Designing a minibinder for a DUF943 family protein

The target is a DUF943 family protein from Enterobacteriaceae.

Target sequence: MEGEKLRFKKILWLVLSLTIVFFGYVKYRDLQPVKIVAVHPDGPYTDILVKNFPLTDKGRINWWLKNKDILKAKYKLPAPTKDDGFYFIKIWDFGRGYVEDDGYDRLCFDDIKEKNHCIDKAPYLTIRKGKETGLTFFTDQKRYQVDSNGNYKEF

Starting binder sequence: MLEYLKELAKIARENPGEENLNHYRIASEGGEKIPPEEQPAVDKAFDELVDEVREARRKARAAAQ

Predicted complex (target, then binder):
């Protein structure tokens, strides 16, 4: 009886420790430098391929907000429409890199003239600027909008 | 309005081009007629439509080469 209670406490402690390590790893990953591997513009629609992109929604959105001036200077992003300032940017994991179109559901880029011109579809973040909707961020199933103070809220 | 958006999406899929996608986009931003509780679903549909239309355009450009 005593040994069973002690074994149960050891298991609970192990689970707690693994949980702490897991969240520590997630936080560490969110602090890693993001690498932009490629930018594929198509008018106001742009695909950005990255390595080390943050794992959390907050990390992803904060990366964009922190780096938007650098993205403008270095990659001329965003590329808004002149009429209403619309743009649509999707950020994708580069993953294993460019592969062939093998009939599987992949994202393929016709500005690459080689066989290896596709990536696996692993999206991280969509950034959309609309005239009526303003600046909006989309992750898996969550949507965030920037308020008048520059803060963003889920809605 | 949602029936109008469905019609615009159909047109954009059948004739993939910047103009038809733009008509859907402008209508889908809400402005005056989309209830706030429906806007998230409309935004998701736009994201999906963008992917579909852009894929169709890329395939058309590749076939023309």
């Amino acid at each position: 009886m005593e040994g069973e209670k002690l074994r149960f406490k050891k298991i609970l402690w192990l689970v707690l420790s693994l949980t702490i390590v897991f969240f520590g790893y997630v936080k560490y990953r969110d602090l890693q430098p993001v690498k932009i591997v490629a930018v594929h513009p198509d008018g106001p629609y742009t695909d950005i391929l990255v390595k080390n992109f943050p794992l959390t929604d907050k990390g992803r959105i904060n990366w964009w907000l922190k780096n938007k001036d650098i993205l403008k200077a270095k990659y001329k992003l965003p590329a808004p429409t002149k009429d209403d300032g619309f743009y649509f940017i999707k950020i994708w994991d580069f993953g294993r890199g460019y592969v062939e179109d093998d009939g599987y559901d992949r994202l393929c880029f016709d500005d690459i003239k080689e066989k290896n011109h596709c990536i696996d579809k692993a999206p991280y973040l969509t950034i959309r600027k609309g005239k009526e909707t303003g600046l909006t961020f989309f992750t898996d199933q969550k949507r965030y909008q920037v308020d008048s103070n520059g803060n963003y809220k889920e809605f | 309005m949602l029936e109008y958006l469905k019609e615009l999406a159909k047109i954009a899929r059948e004739n993939p081009g910047e103009e038809n996608l733009n008509h859907y986009r402008i209508a889908s931003e809400g402005g005056e007629k989309i209830p706030p509780e429906e806007q998230p679903a409309v935004d998701k549909a736009f994201d999906e439509l963008v992917d579909e239309v852009r894929e169709a355009r890329r395939k058309a450009r590749a076939a023309a080469q």

All structures and outcomes here are computed predictions about the binding interface, not measurements.

1. What do the binder mutations Arg25→Ile, Gly31→Lys, Pro40→Glu and Arg54→Trp do to the strength of the complex? They greatly weaken it in prediction against the baseline, the best design so far. Binder Arg54, on helix 3, normally forms salt bridges with target Asp42 and Asp47, and Arg25, on helix 2, with target Asp84. Losing these charge pairs may be responsible, but the variant cannot be placed reliably on the target.

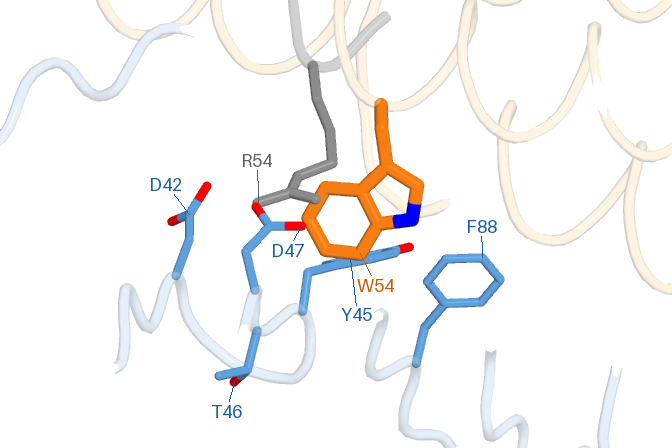
Arg54→Trp near target Asp42, Tyr45 and Asp47, with the old side chain gray, the new one orange and target residues blue. Here and below, any dashes link polar atoms that lie close in one sampled model; the text goes by what most predictions agree on, which may be fewer bonds.

2. Does Ile11→Leu tend to improve or spoil predicted binding? It seems to do neither. This helix 1 position makes no lasting target contact with either of these similar hydrophobic side chains, and the baseline stays.

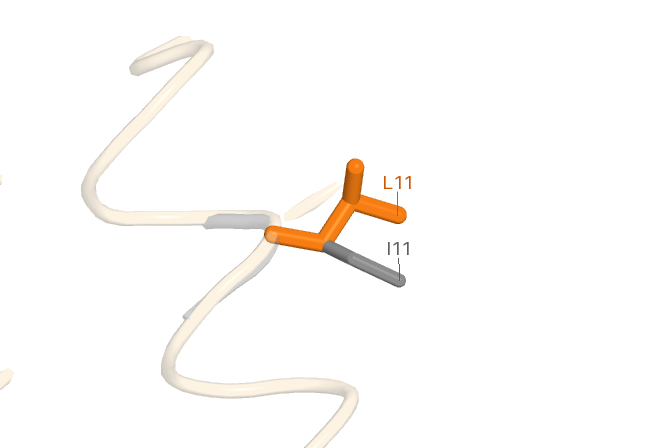
Ile11→Leu, with no target residue near enough to draw.

3. A variant with Glu29→Asp, Asp43→Glu, Arg54→Glu and Arg58→Leu beats the baseline: agree or disagree? Disagree; it is predicted to bind far worse. No dependable arrangement emerges, but Glu54 would face the acidic target residues Asp42 and Asp47, making repulsion plausible. Leucine's side chain also cannot replace the hydrogen bond from binder Arg58 to the backbone of target Cys108.

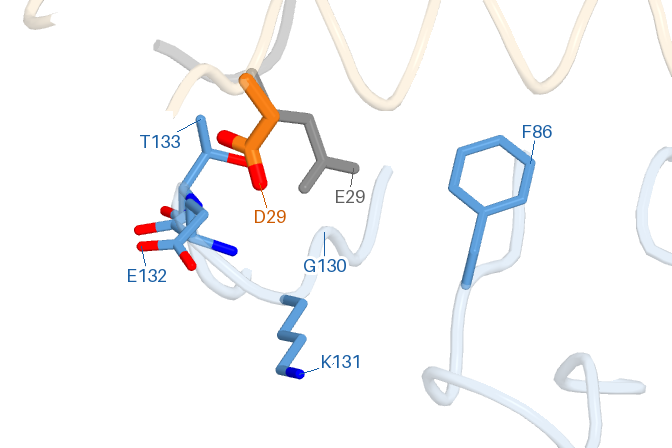
Glu29→Asp, overlaid on the baseline's pose, near target Gly130, Lys131 and Glu132.

4. Is the Gly31→Ser variant worse at binding than the baseline? No, it is computed to be equivalent. This binder loop glycine only grazes target Glu132, and serine finds no regular partner for its hydroxyl.

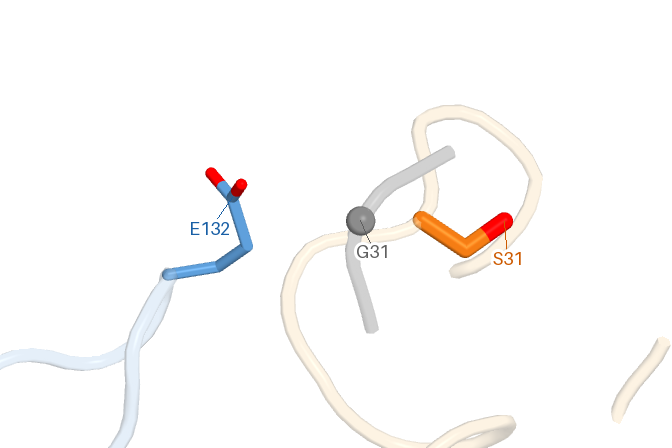
Gly31→Ser beside target Glu132.

5. Does binding survive Leu21→Trp and Arg61→Tyr intact? Yes, predicted binding holds level. On helix 2, Trp21 hydrogen-bonds to target Tyr45, against which leucine rested. On helix 3, Tyr61 gives up arginine's salt bridge to target Asp110, while binder Glu29 and Arg54 also lose contacts. Gain and losses may cancel.

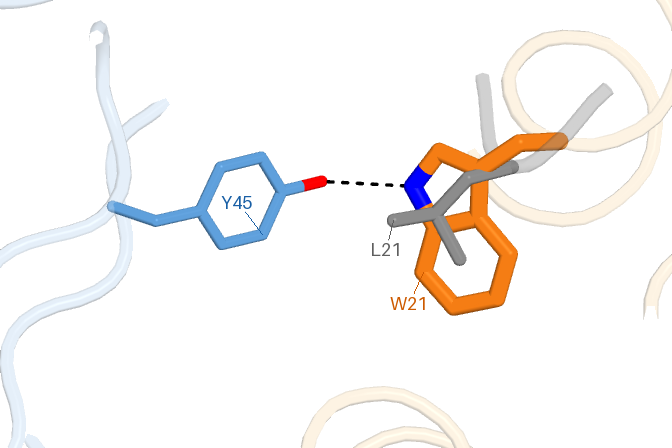
Leu21→Trp beside target Tyr45.

6. Do Arg25→Val and Pro40→Asp raise binding? They don't; they lower it in the model. Val25 still touches target Phe86 but loses the salt bridge to Asp84 in the same loop. Binder Asp40, on helix 3, turns proline's contact with target Arg143 into a salt bridge, which apparently fails to compensate.

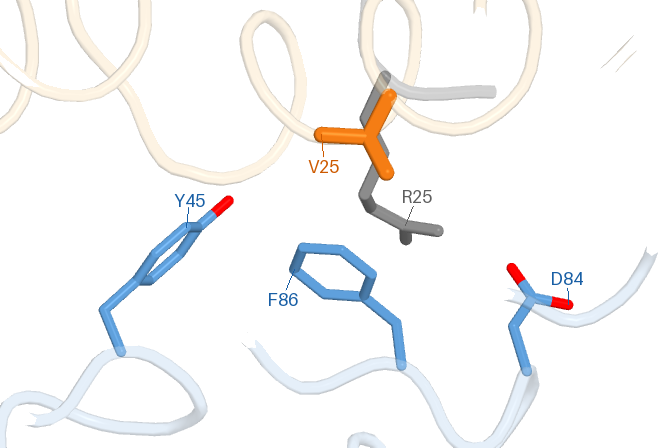
Arg25→Val near target Tyr45, Asp84 and Phe86.

7. What do Glu29→Thr and Pro40→Asp do to the predicted strength of the complex? Nothing notable. On helix 2, Glu29 lies against target Gly130 and Glu132 and hydrogen-bonds to the Lys131 backbone. Threonine instead touches target Arg128 and pairs backbone to backbone with Glu132 and Thr133. Binder Asp40 now only brushes target Arg143, while binder Arg25 gains a salt bridge to target Asp83. Since Asp40 is tolerated here, Val25 is the likelier cause of the previous decline.

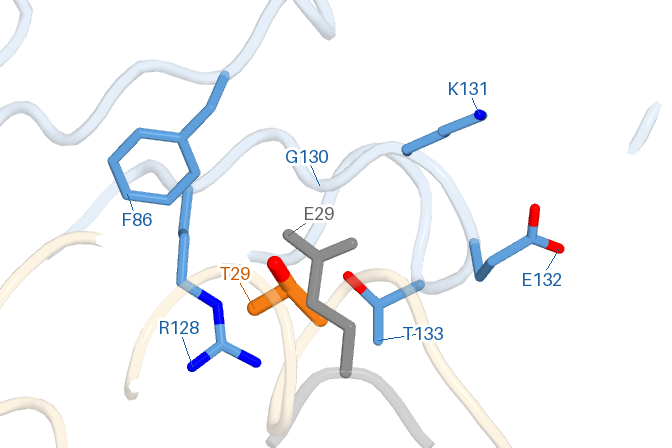
Glu29→Thr near target Arg128, Glu132 and Thr133.

8. Would Glu29→Tyr, Val50→Phe, Arg54→His and Arg58→Met tend to improve or spoil binding? They are predicted to spoil it badly, leaving no trustworthy pose. In the baseline, Val50 on helix 3 nestles against target Tyr45 and Phe88, where phenylalanine may be too large. Both arginines' polar contacts are also at stake, so no single mutation can be blamed.

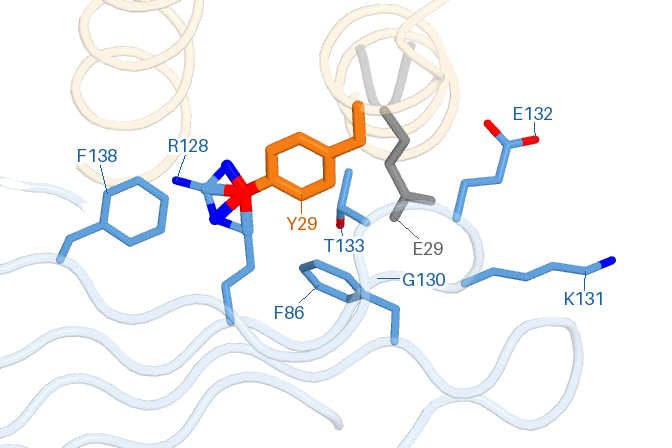
Glu29→Tyr near target Phe86, Arg128 and the Gly130 to Thr133 loop.

9. Gly31→Arg with Asp43→Trp makes a better binder than the baseline: agree or disagree? Disagree; the prediction is about equal. On helix 3, Trp43 gives up aspartate's salt bridges to target Arg128 and Arg143 and lies against target Thr133, Arg143 and Phe155. Binder Arg31 adds a hydrogen bond to the target's Thr133 backbone. The new contacts may offset the lost charge pairs.

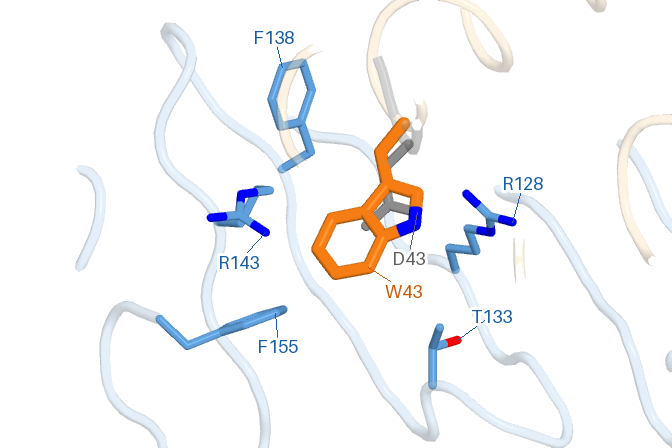
Asp43→Trp among target Arg128, Thr133, Phe138, Arg143 and Phe155.

10. Is the variant with Asp43→Tyr and Arg54→Tyr worse at binding than the baseline? No, it is modelled as equivalent. Both positions trade salt bridges for ring packing: Tyr43 against target Arg128, Thr133, Phe138, Arg143 and Phe155, and Tyr54 against target Asp42 and Tyr45. Binder Arg58 takes over the pairing with target Asp47, which may cushion the loss of Arg54.

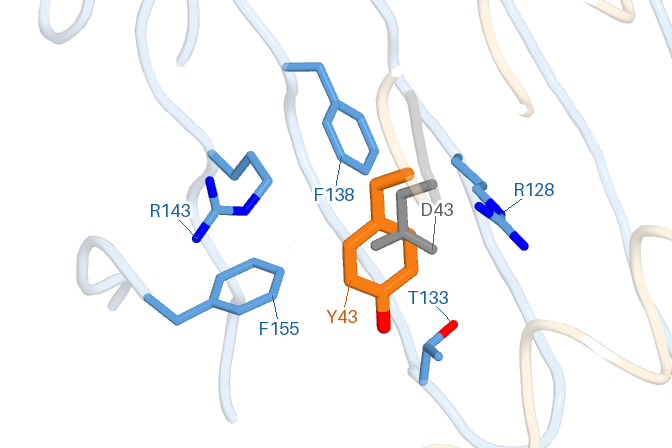
Asp43→Tyr among target Arg128, Thr133, Phe138, Arg143 and Phe155.

11. Does binding survive Gln65→Arg intact? Yes, it is predicted to be about the same. The binder's last residue, previously without a stable partner, hydrogen-bonds to the backbone of target Asp110. A bond at a flexible chain end may be worth little, and the starting design remains the baseline.

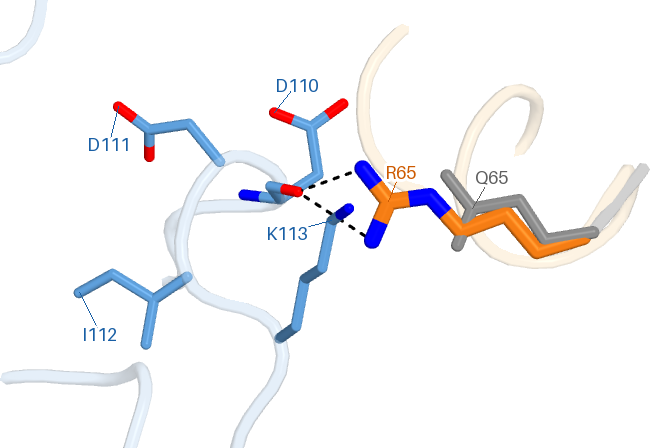
Gln65→Arg near target Asp110, Asp111, Ile112 and Lys113.

12. Do Glu29→Lys, Val50→Phe, Glu55→Gln and Gln65→Tyr raise binding? They don't; predicted binding falls sharply, and the binder's placement is uncertain. Binder Glu55 and Gln65 have little contact to lose. Suspicion therefore falls on the charge reversal beside the target's Lys131 loop, and again on Phe50 crowding target Tyr45 and Phe88.

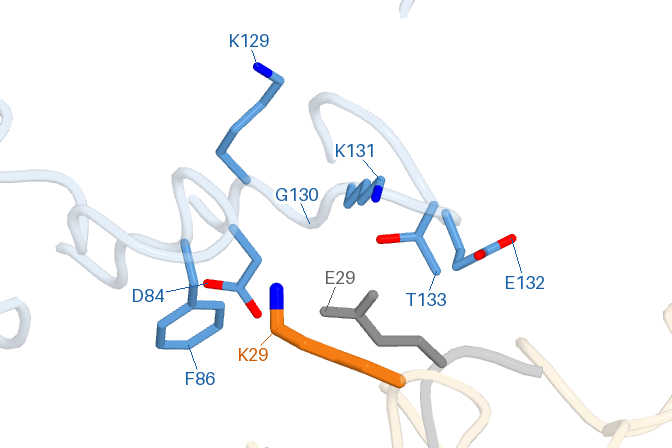
Glu29→Lys near target Asp84, Phe86 and Lys129 to Thr133.

13. What do Ala9→Glu, Ile11→Phe, Pro36→Arg and Asp47→Leu do to the strength of the complex? They strengthen it greatly in prediction, and all four enter the baseline. On helix 3, the binder's Asp47 holds a charge against target Phe88, whereas leucine meets both Phe88 and Phe138 with a hydrophobic surface suited to their rings. This is the likeliest explanation, since the other three positions make no sustained target contact, but no variant isolates it. Binder Glu55 also pairs with target Lys121 while nearing the like-charged Asp105, as it does without benefit in variants 2 and 10.

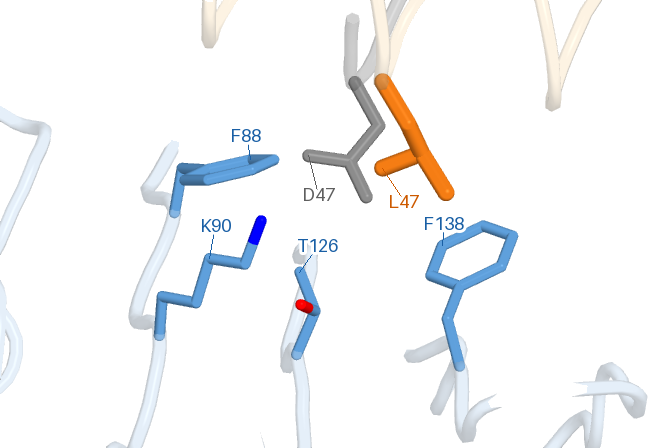
Binder Asp47→Leu near target Phe88, Lys90, Thr126 and Phe138.

14. Do Phe11→Ala and Gly17→Thr tend to improve or spoil binding? They are predicted to improve it, and both join the baseline. Neither binder position 11, on helix 1, nor position 17, in a loop, consistently touches the target before or after. The contacts do not explain this gain.

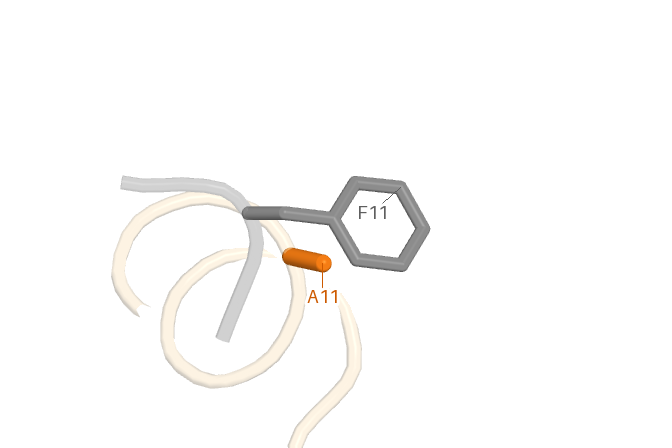
Phe11→Ala, with no target residue near enough to draw.

15. A variant with Asp43→Pro, Phe46→His, Arg54→Asn and Arg58→Lys beats the baseline: agree or disagree? Disagree; it is expected to bind far worse and is set aside. With no credible pose, the causes can only be inferred. Proline may distort helix 3 and cannot pair with target Arg128 and Arg143. Histidine makes the binder's contact with target Phe86 and Phe88 more polar, asparagine lacks the charge for target Asp42 and Asp47, and lysine may miss the target's Cys108 backbone.

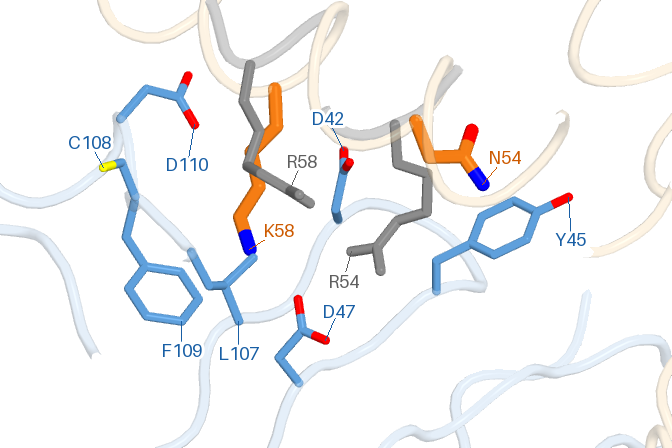
Arg58→Lys and Arg54→Asn, overlaid on the baseline's pose, near target Asp42, Tyr45, Asp47, Cys108 and Asp110.

16. Is the Arg25→Phe variant worse at binding than the baseline? No, it is predicted to be better, and it is kept. Phe25 loses the salt bridge to target Asp84 but stays against Phe86. Binder Asn22 now hydrogen-bonds to target Asp84, and binder Ile26 meets target Lys131 and Glu132. Binder Leu21 and Pro40 lose their packing, and Asp43 its salt bridge to target Arg128. Valine also touches target Phe86 in variant 6, which fares worse, so the benefit may come from the broad aromatic ring and the rearranged contacts more than from hydrophobicity alone.

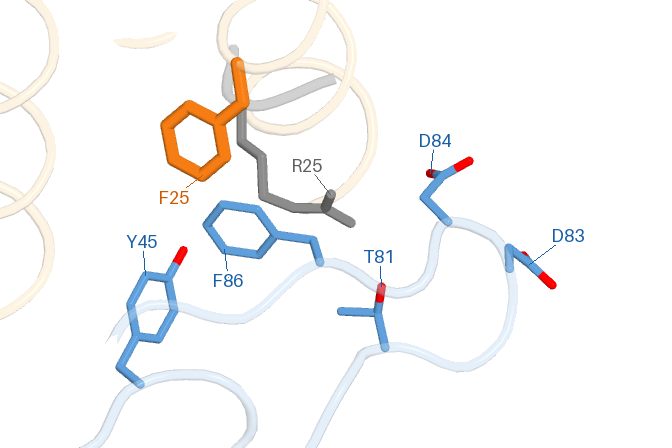
Arg25→Phe near target Tyr45, Asp84 and Phe86.

The best design overall is variant 16, predicted to bind far better than the start, with a confidently modelled interface. Relative to the starting binder, it carries Ala9→Glu, Ile11→Ala, Gly17→Thr, Arg25→Phe, Pro36→Arg and Asp47→Leu.

Final binder sequence: MLEYLKELEKAARENPTEENLNHYFIASEGGEKIPREEQPAVDKAFLELVDEVREARRKARAAAQ

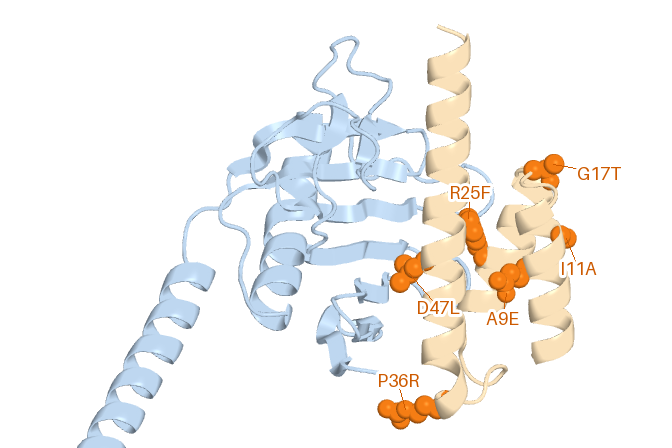
The whole final complex, with the target pale blue, the binder pale orange and side chains that differ from the start as orange spheres.

Against this target, the predictions favor a hydrophobic center on binder helix 3, with Phe46, Leu47 and Val50 covering Tyr45, Phe88 and Phe138 on the target's strands. On helix 2, they favor an aromatic residue at position 25 against target Phe86, with polar Asn22 and Glu29 hydrogen-bonding to the target's loops.

Around that center, they favor complementary charges: binder Asp43 with target Arg143, binder Asp51 with target Lys90, and binder Arg54, Arg58 and Arg61 along the target's acidic patch of Asp42, Asp47 and Asp110. Aromatic residues at binder positions 43, 54 and 61 are tolerated in some combinations, without predicted gain.

The predictions argue against valine at binder position 25, aspartate at 47, a bulky ring at 50, an acid at 54, proline within helix 3, and replacing Arg54 and Arg58 together. Each of these cautions is inferred from variants carrying several mutations at once.